# Designing a minibinder against a bacterial nucleotidyltransferase family protein

The target is a nucleotidyltransferase family protein from bacteria.

Target sequence: MEQRPEVLQAADRIINFCFFFAIDDVYYKMIGGAEMTHDVSAIQTILSPVFDSYDISRAVLFGSVAKGTATDNSDLDLMVDSKLRGLKFVGFMEAVRQAVGMPVDILNISHIEKGSRIEHEINSTGVTIYEK

Starting binder sequence: SPMSPAERKIAIQRFQIFRMKDAAHQLRDLMDEAEDEEAYEELKRMLDKLIKQLKRAERELEEMEAQ

Modelled complex:
């Protein structure tokens, strides 16, 4: 088994941190806080590099944030089209949560039943914020 | 003071550029400490790639600010 030198592992962490945690608490503090996390345009900008990194095909924001009725207690509701599974999907969810600074609820499109109430909600109130 | 969506995109781009410059500084520090020529050359390749990404991000920021 080939082992990557420790200096190169450190460099990998520097690059990873730079591109996966670039949108963080410091940015939110600089722009005055929670209203930024509820702005769809800002969310789109913040999350684009995360979606790129996880090879997401499409992302649709729905629920209270998409409708403009979100409060400080609201979750970010996303539907994504992705091939992510298991721990990679959990890692993606955590990256999104860290980027926006609020709880997230992320559904893969493959798990949404056709004709369901959730599908109807996504179709009626959803805002596409990313598409490869 | 409230920011427009365009101003927010510019601010976020500036943050990313700042973080990329900090990462480049850290990579240069690792290169100074590298004892192995192969590791040094790989660090240099990683830094060169980051610098290209940084220059692209800076050009994009200039375009955003010109609008």
């Amino acid at each position: 088994m080939e082992q990557r030198p420790e200096v190169l592992q450190a460099a990998d962490r520097i690059i990873n941190f730079c591109f996966f945690f670039a949108i963080d608490d410091v940015y939110y503090k600089m722009i005055g806080g929670a209203e930024m996390t509820h702005d769809v345009s800002a969310i789109q900008t913040i999350l684009s590099p995360v979606f790129d990194s996880y090879d997401i095909s499409r992302a649709v924001l729905f629920g209270s944030v998409a409708k403009g009725t979100a409060t400080d207690n609201s979750d970010l509701d996303l539907m994504v089209d992705s091939k992510l599974r298991g721990l990679k999907f959990v890692g993606f969810m955590e990256a999104v949560r860290q980027a926006v600074g609020m709880p997230v609820d992320i559904l893969n499109i493959s798990h949404i039943e056709k004709g369901s109430r959730i599908e109807h909600e996504i179709n009626s109130t959803g805002v596409t914020i990313y598409e490869k | 003071s409230p920011m427009s969506p365009a101003e927010r995109k510019i601010a976020i781009q500036r943050f990313q550029i700042f973080r990329m410059k900090d990462a480049a500084h850290q990579l240069r520090d690792l290169m100074d400490e590298a004892e192995d020529e192969e590791a040094y050359e790989e660090l240099k390749r990683m830094l060169d790639k980051l610098i290209k990404q940084l220059k692209r991000a800076e050009r994009e920021l200039e375009e955003m600010e010109a609008q």

Every complex described here is a computed model, so the binding outcomes are predictions rather than measurements.

## The two helices against target A11, I14 and L8

The first mutant, A11M/Q26K, comes out about level with the starting design in the prediction. The binder shifts its pose, and its M11 only grazes target Y27, which the alanine used to rest against. Binder K26 lies on target I14 as the glutamine did, so neither replacement finds a new partner. The starting design remains the incumbent, the design each new mutant is built on and compared with.

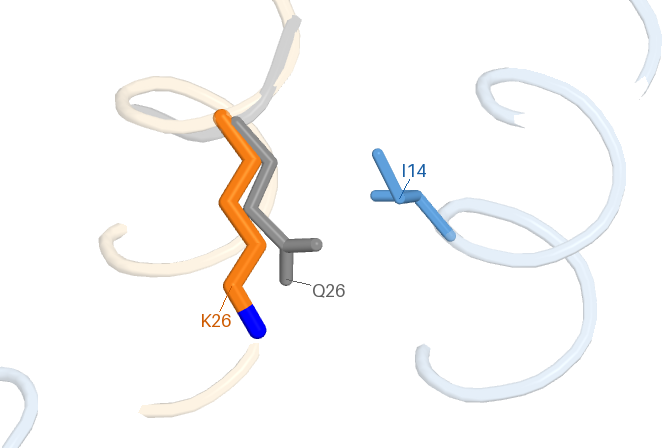
Q26K beside target I14, with the old side chain in gray, the new one in orange and target residues in blue. Dashes in these pictures mark polar contacts in a single prediction; a bond that most other predictions lack is treated as absent in the text.

A23I/L27M is predicted to bind worse. In the incumbent, binder A23 sits against target C18 and binder L27 against target A11, but the mutant has no reliable modelled placement. A branched isoleucine may be too bulky where alanine fits, though this pair cannot tell us which replacement is responsible.

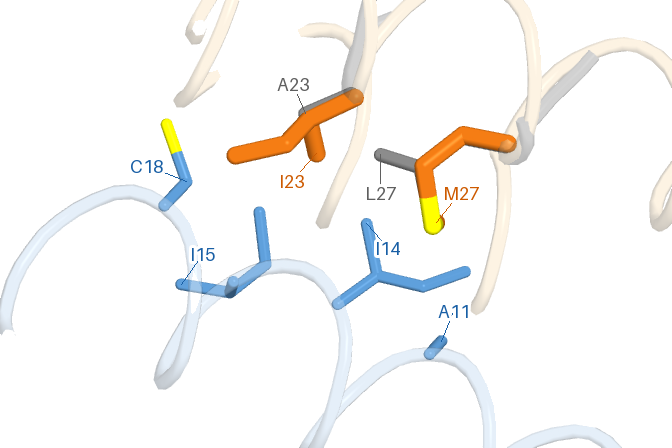
A23I and L27M with target A11, I14, I15 and C18.

For L43P the predicted effect is negative. The leucine, on the binder's second helix, covers target L8, and with proline there the complex is no longer modelled with confidence. Proline lacks a backbone NH and tends to distort helices, so it probably costs both the hydrophobic contact and the geometry around it.

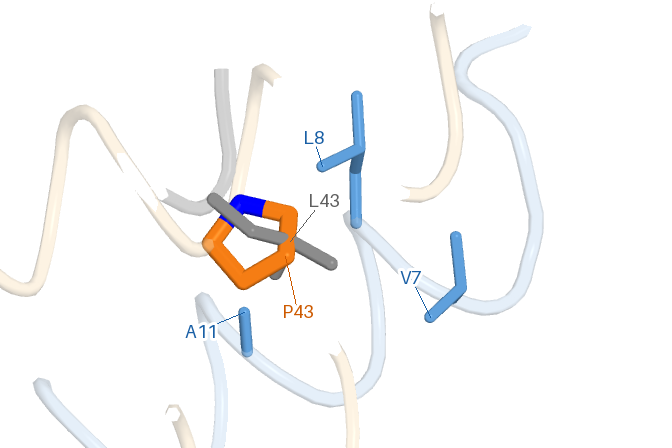
L43P near target V7, L8 and A11.

Q26M comes out ahead in the prediction and becomes the incumbent. The glutamine touched target I14, while methionine also reaches F89, and a flexible nonpolar chain plausibly suits this greasy patch better than an amide does.

The pose shifts as well. Binder A11 and I12 leave target Y27, and binder L30 leaves V7. In exchange, binder F18 meets target L107, D22 hydrogen bonds to H111, and D29 forms a salt bridge with R85. Some of the gain may come from this new seating.

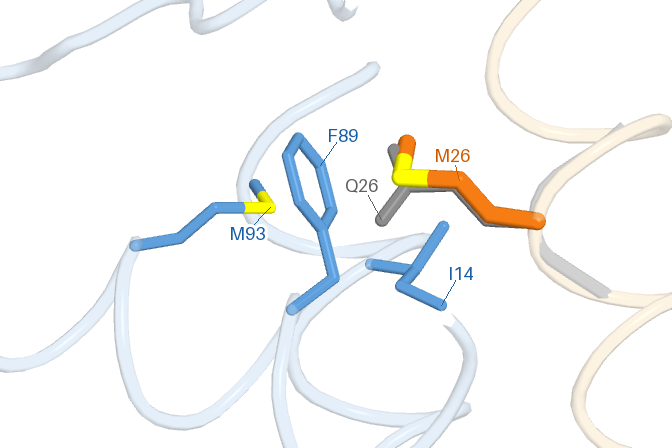
Q26M with target I14, F89 and M93.

L27M, now on its own, makes no real difference to predicted binding and is not kept. Methionine covers target A11 just as leucine does. That points toward A23I as the trouble in the earlier pair, although the pose has changed since then.

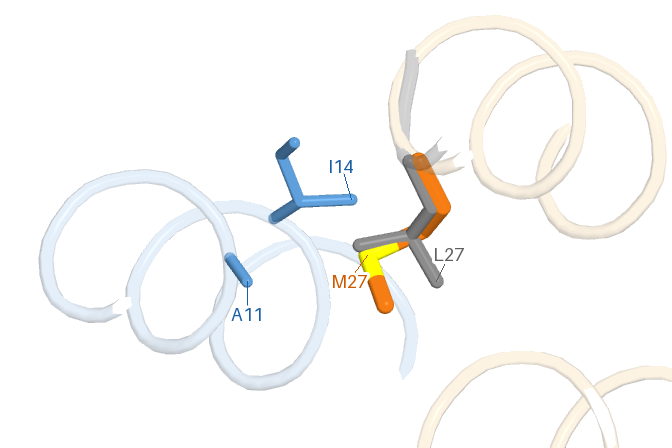
L27M next to target A11 and I14.

## The first helix and the target's loops

F15K/D29E is predicted to bind far better, and both replacements are carried forward. Binder F15 lay against target I118, whereas the lysine makes salt bridges with target D75, D77 and D105, an acidic cluster that is a natural partner for a positive charge. Binder E29 keeps the aspartate's salt bridge to target R85, and its longer chain also lies along that arginine and hydrogen bonds to H111 and the G86 backbone.

Elsewhere, binder R14 meets target R117 and L30 regains V7, while binder R19 and A23 pull away from C18. Both replacements look useful, but their shares cannot be separated.

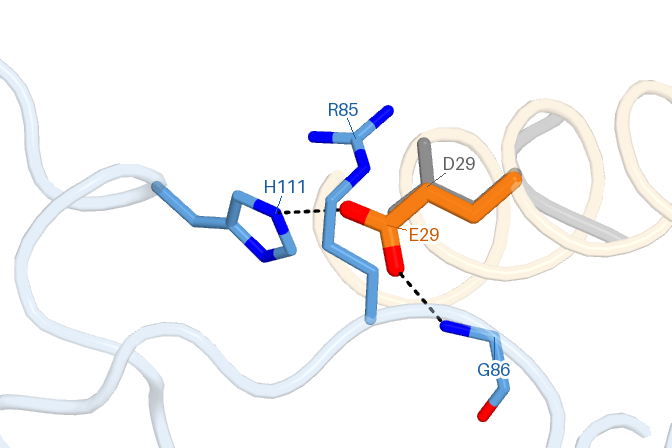
D29E with target R85, G86 and H111.

With H25A the prediction is essentially unchanged, so the incumbent stands. Alanine still touches target H111, as the histidine did, and binder A23 recovers its contact with target C18. The ring at position 25 seems dispensable.

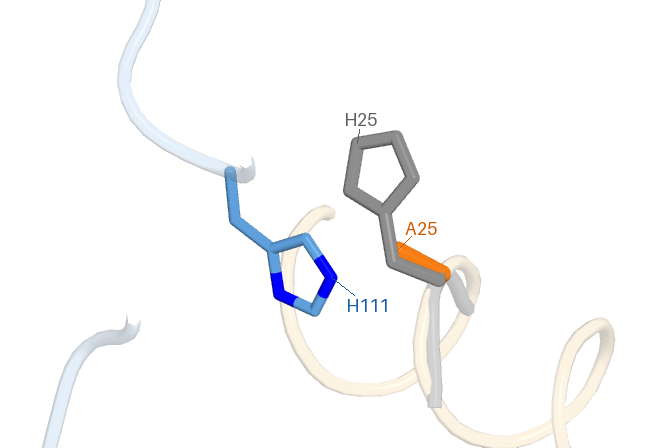
H25A beside target H111.

## The second helix and its neighbors on the first

R59E leaves predicted binding about where it was. Neither arginine nor glutamate at this spot on the second helix has a lasting contact with the target, which probably explains why even a charge reversal passes unnoticed.

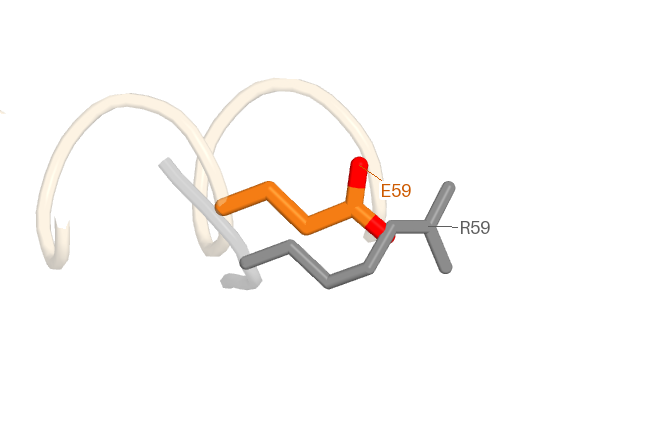
R59E, with no target residue close enough to draw.

L30F/E42N falls far behind in the prediction, with no dependable pose. Binder L30 normally nestles among target V7, A10, A11, G86 and L87, where a rigid phenyl ring may not fit. Binder E42 pairs with target R4 and leans on L8, and the shorter, neutral asparagine cannot make that salt bridge. Either replacement could account for the drop.

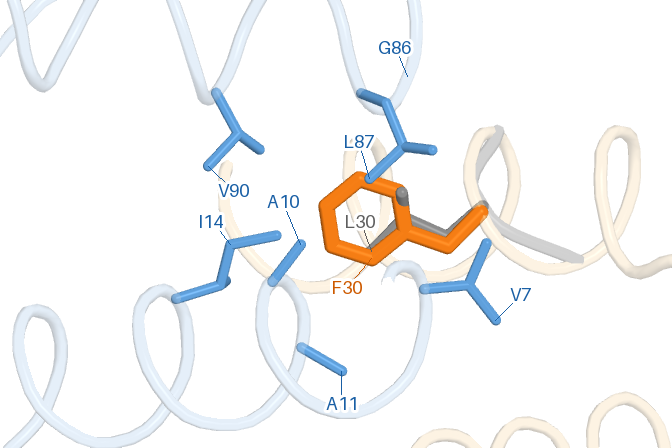
L30F among target V7, A10, A11, I14, G86, L87 and V90.

The predicted effect of Q16L/M26A is strongly negative. Binder Q16 hydrogen bonds to the backbone of target C18, and leucine trades that for nonpolar contact with F19 and F21. Alanine at binder position 26 keeps target I14 but falls short of F89 and M93, both of which the methionine touches.

The pose moves too: binder I12 and K15 reach target F21, but K15 loses D75 and R14 leaves R117. The new hydrophobic contacts apparently do not make up for the losses.

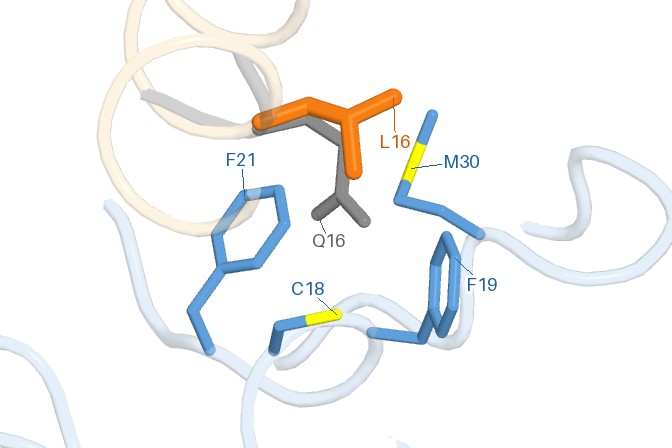
Q16L with target C18, F19, F21 and M30.

A39Y/L50Y is predicted to bind much worse. In the incumbent, binder A39 sits against target L8 and binder L50 against F19, while the mutant cannot be placed with any certainty. Crowding is a reasonable guess, especially where tyrosine takes the place of a tiny alanine.

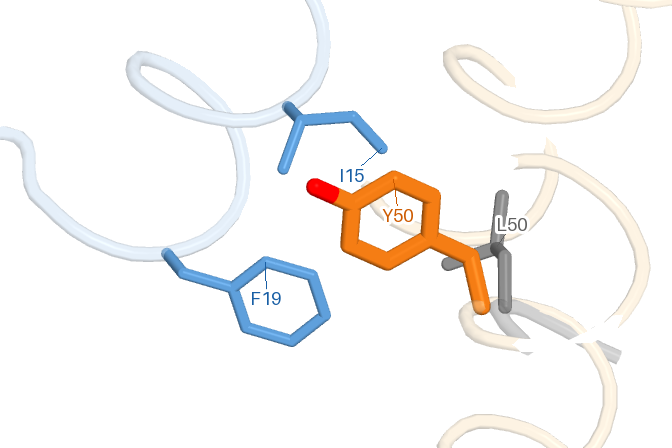
L50Y near target I15 and F19.

E58Q ties with the incumbent in the prediction. Like its neighbor at 59, binder position 58 makes no persistent target contact before or after, so removing its charge has little to act on.

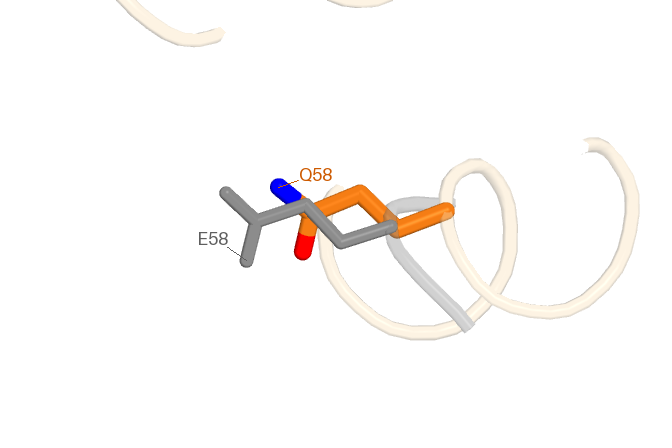
E58Q, with no target residue within drawing range.

D22E/E42F comes out far behind in the prediction and yields no trustworthy pose. Lengthening binder D22 could disturb its hydrogen bond to target H111. Phenylalanine at binder position 42 could in principle cover target L8, but has no charge to offer R4. The pair leaves open which matters more.

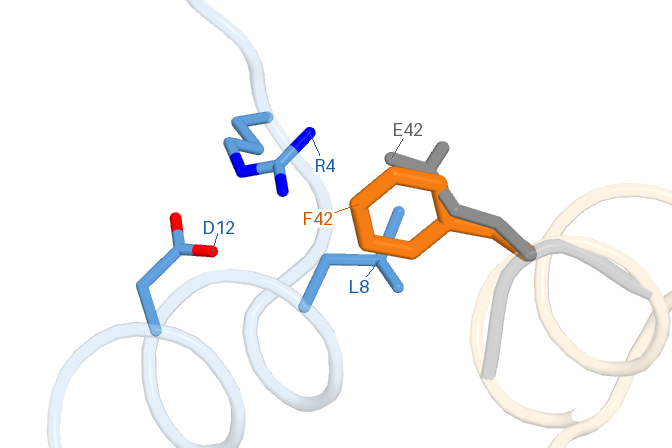
E42F with target R4, L8 and D12.

## Around target L107, H111 and F89

For F18V/D22S the predicted effect is positive, and this mutant takes over as the incumbent. Binder V18 reaches target L107 and I118, just as the phenylalanine did. Serine at binder position 22 gives up the hydrogen bond to target H111 and only brushes I106, L107 and H111. The contacts do not explain the gain, though smaller side chains may let the helix settle more comfortably.

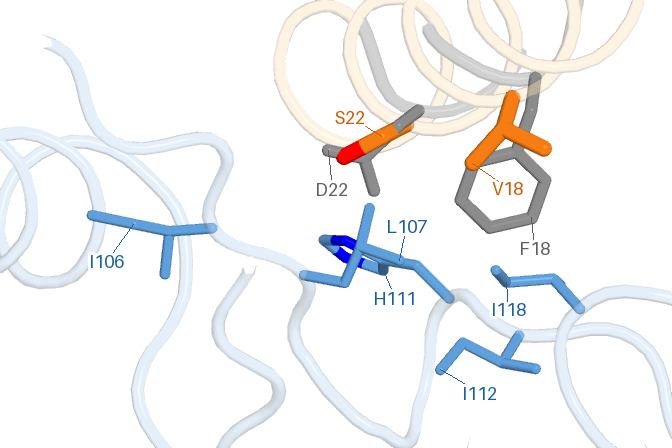
F18V and D22S with target I106, L107, H111, I112 and I118.

M26H is predicted to bind about as well, and methionine stays. Histidine retains target I14, F89 and M93 and adds H111. Since a fairly polar ring does the job, reaching across this patch may matter more than being strictly hydrophobic.

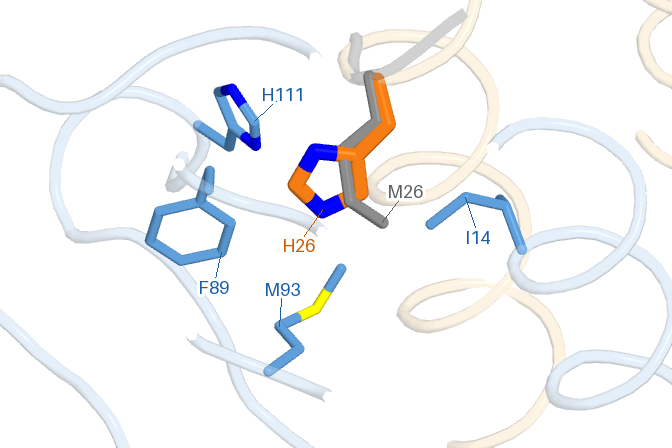
M26H with target I14, F89, M93 and H111.

## The rim near R4 and G86, then D105 and F19

E33R/E42L has a large negative predicted effect, and no convincing pose emerges. Binder E33 rests on target G86 and hydrogen bonds to the L87 backbone. Arginine cannot accept a hydrogen bond as glutamate does, and it brings positive charge near target R85. Leucine at binder position 42 removes the partner for target R4. Every mutant lacking E42 fares badly, but each carries another replacement, so its importance remains an inference.

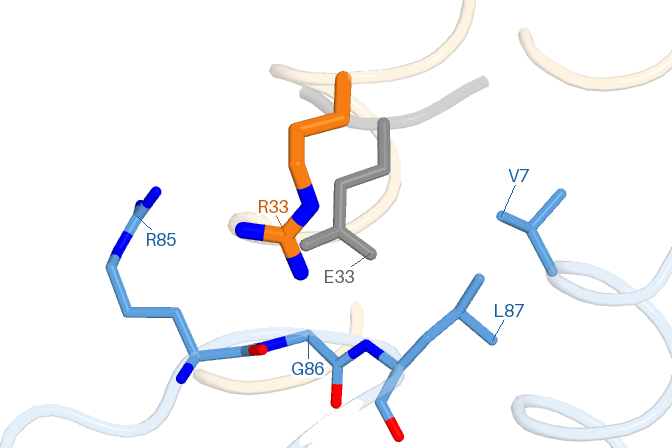
E33R near target V7, R85, G86 and L87.

S22R is predicted to bind worse. Where the serine made only glancing contact, arginine forms a salt bridge with target D105 and lies against L107. Binder A23 gains target C18, but binder V18 loses its hold on L107. The long side chain may be displacing its neighbor, and binder R19 already pairs with D105 in the incumbent, so another salt bridge there may add little.

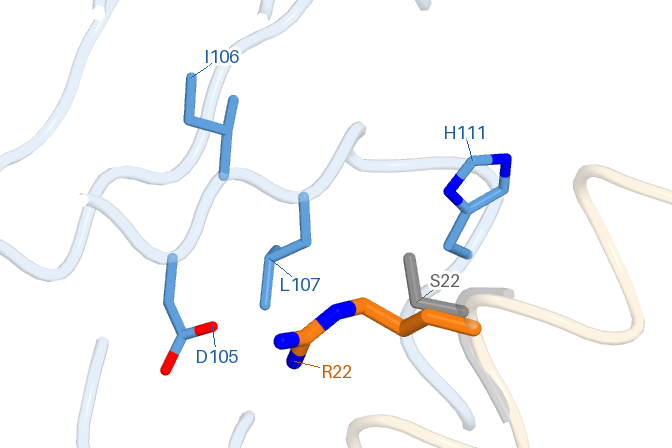
S22R with target D105, I106, L107 and H111.

M20I/L50Y comes out behind in the prediction. Binder M20 spans target C18 and F19, while isoleucine keeps only F19. Tyrosine at binder position 50 holds F19 and adds I15, and binder A23 and L30 pick up target F19 and I14, respectively. However, binder Q16 loses its hydrogen bond to the C18 backbone, and Q53 leaves F19.

Those losses may outweigh the extra packing. A pose does survive with Y50 here, hinting that A39Y contributed to the earlier collapse.

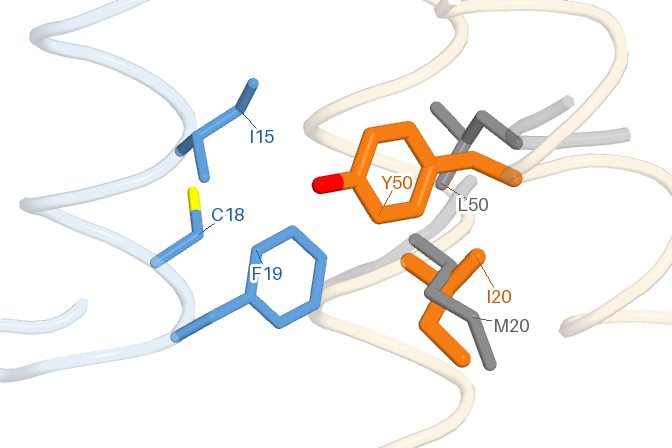
M20I and L50Y with target I15, C18 and F19.

## What the target asks of a binder

The best design overall carries F15K/F18V/D22S/Q26M/D29E. It is predicted to bind far better than the starting design, with a confidently modelled interface.

Final binder sequence: SPMSPAERKIAIQRKQIVRMKSAAHMLRELMDEAEDEEAYEELKRMLDKLIKQLKRAERELEEMEAQ

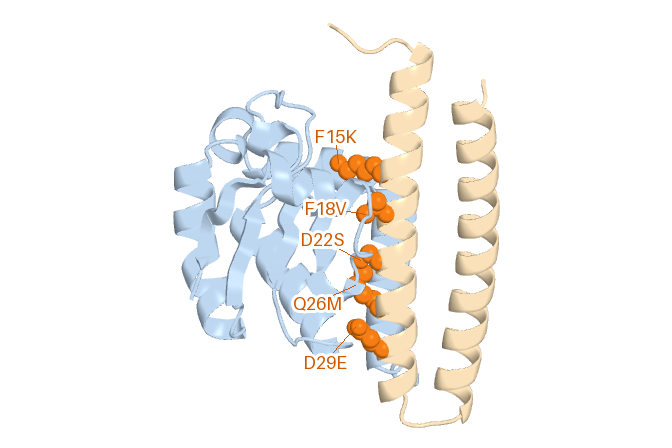
The final complex, with the target in pale blue, the binder in pale orange and side chains that differ from the start as orange spheres.

The predictions favor a snug, mostly nonpolar core. Binder position 26 needs enough reach to span target I14, F89 and M93, which methionine or histidine supplies. Leucine or methionine at 27 covers target A11. Binder L30 and L43 lie against the target's V7 and L8 region, while M20 and L50 meet F19.

Around that core, the models favor matched charges: binder K15 and R19 at the target's acidic D75, D77 and D105, binder E29 at R85, and probably E42 at R4. Binder Q16 and E33 hydrogen bond to the target backbone and look worth preserving. The smaller pairing of V18 and S22 is preferred near target L107, while binder positions 25, 58 and 59 tolerate the replacements tried.

The predictions argue against proline at binder position 43 and arginine at 22. Less certainly, because the evidence comes from paired replacements, they disfavor extra bulk at 23, 30 and 39, alanine at 26, and removing the negative charge at 33 or 42.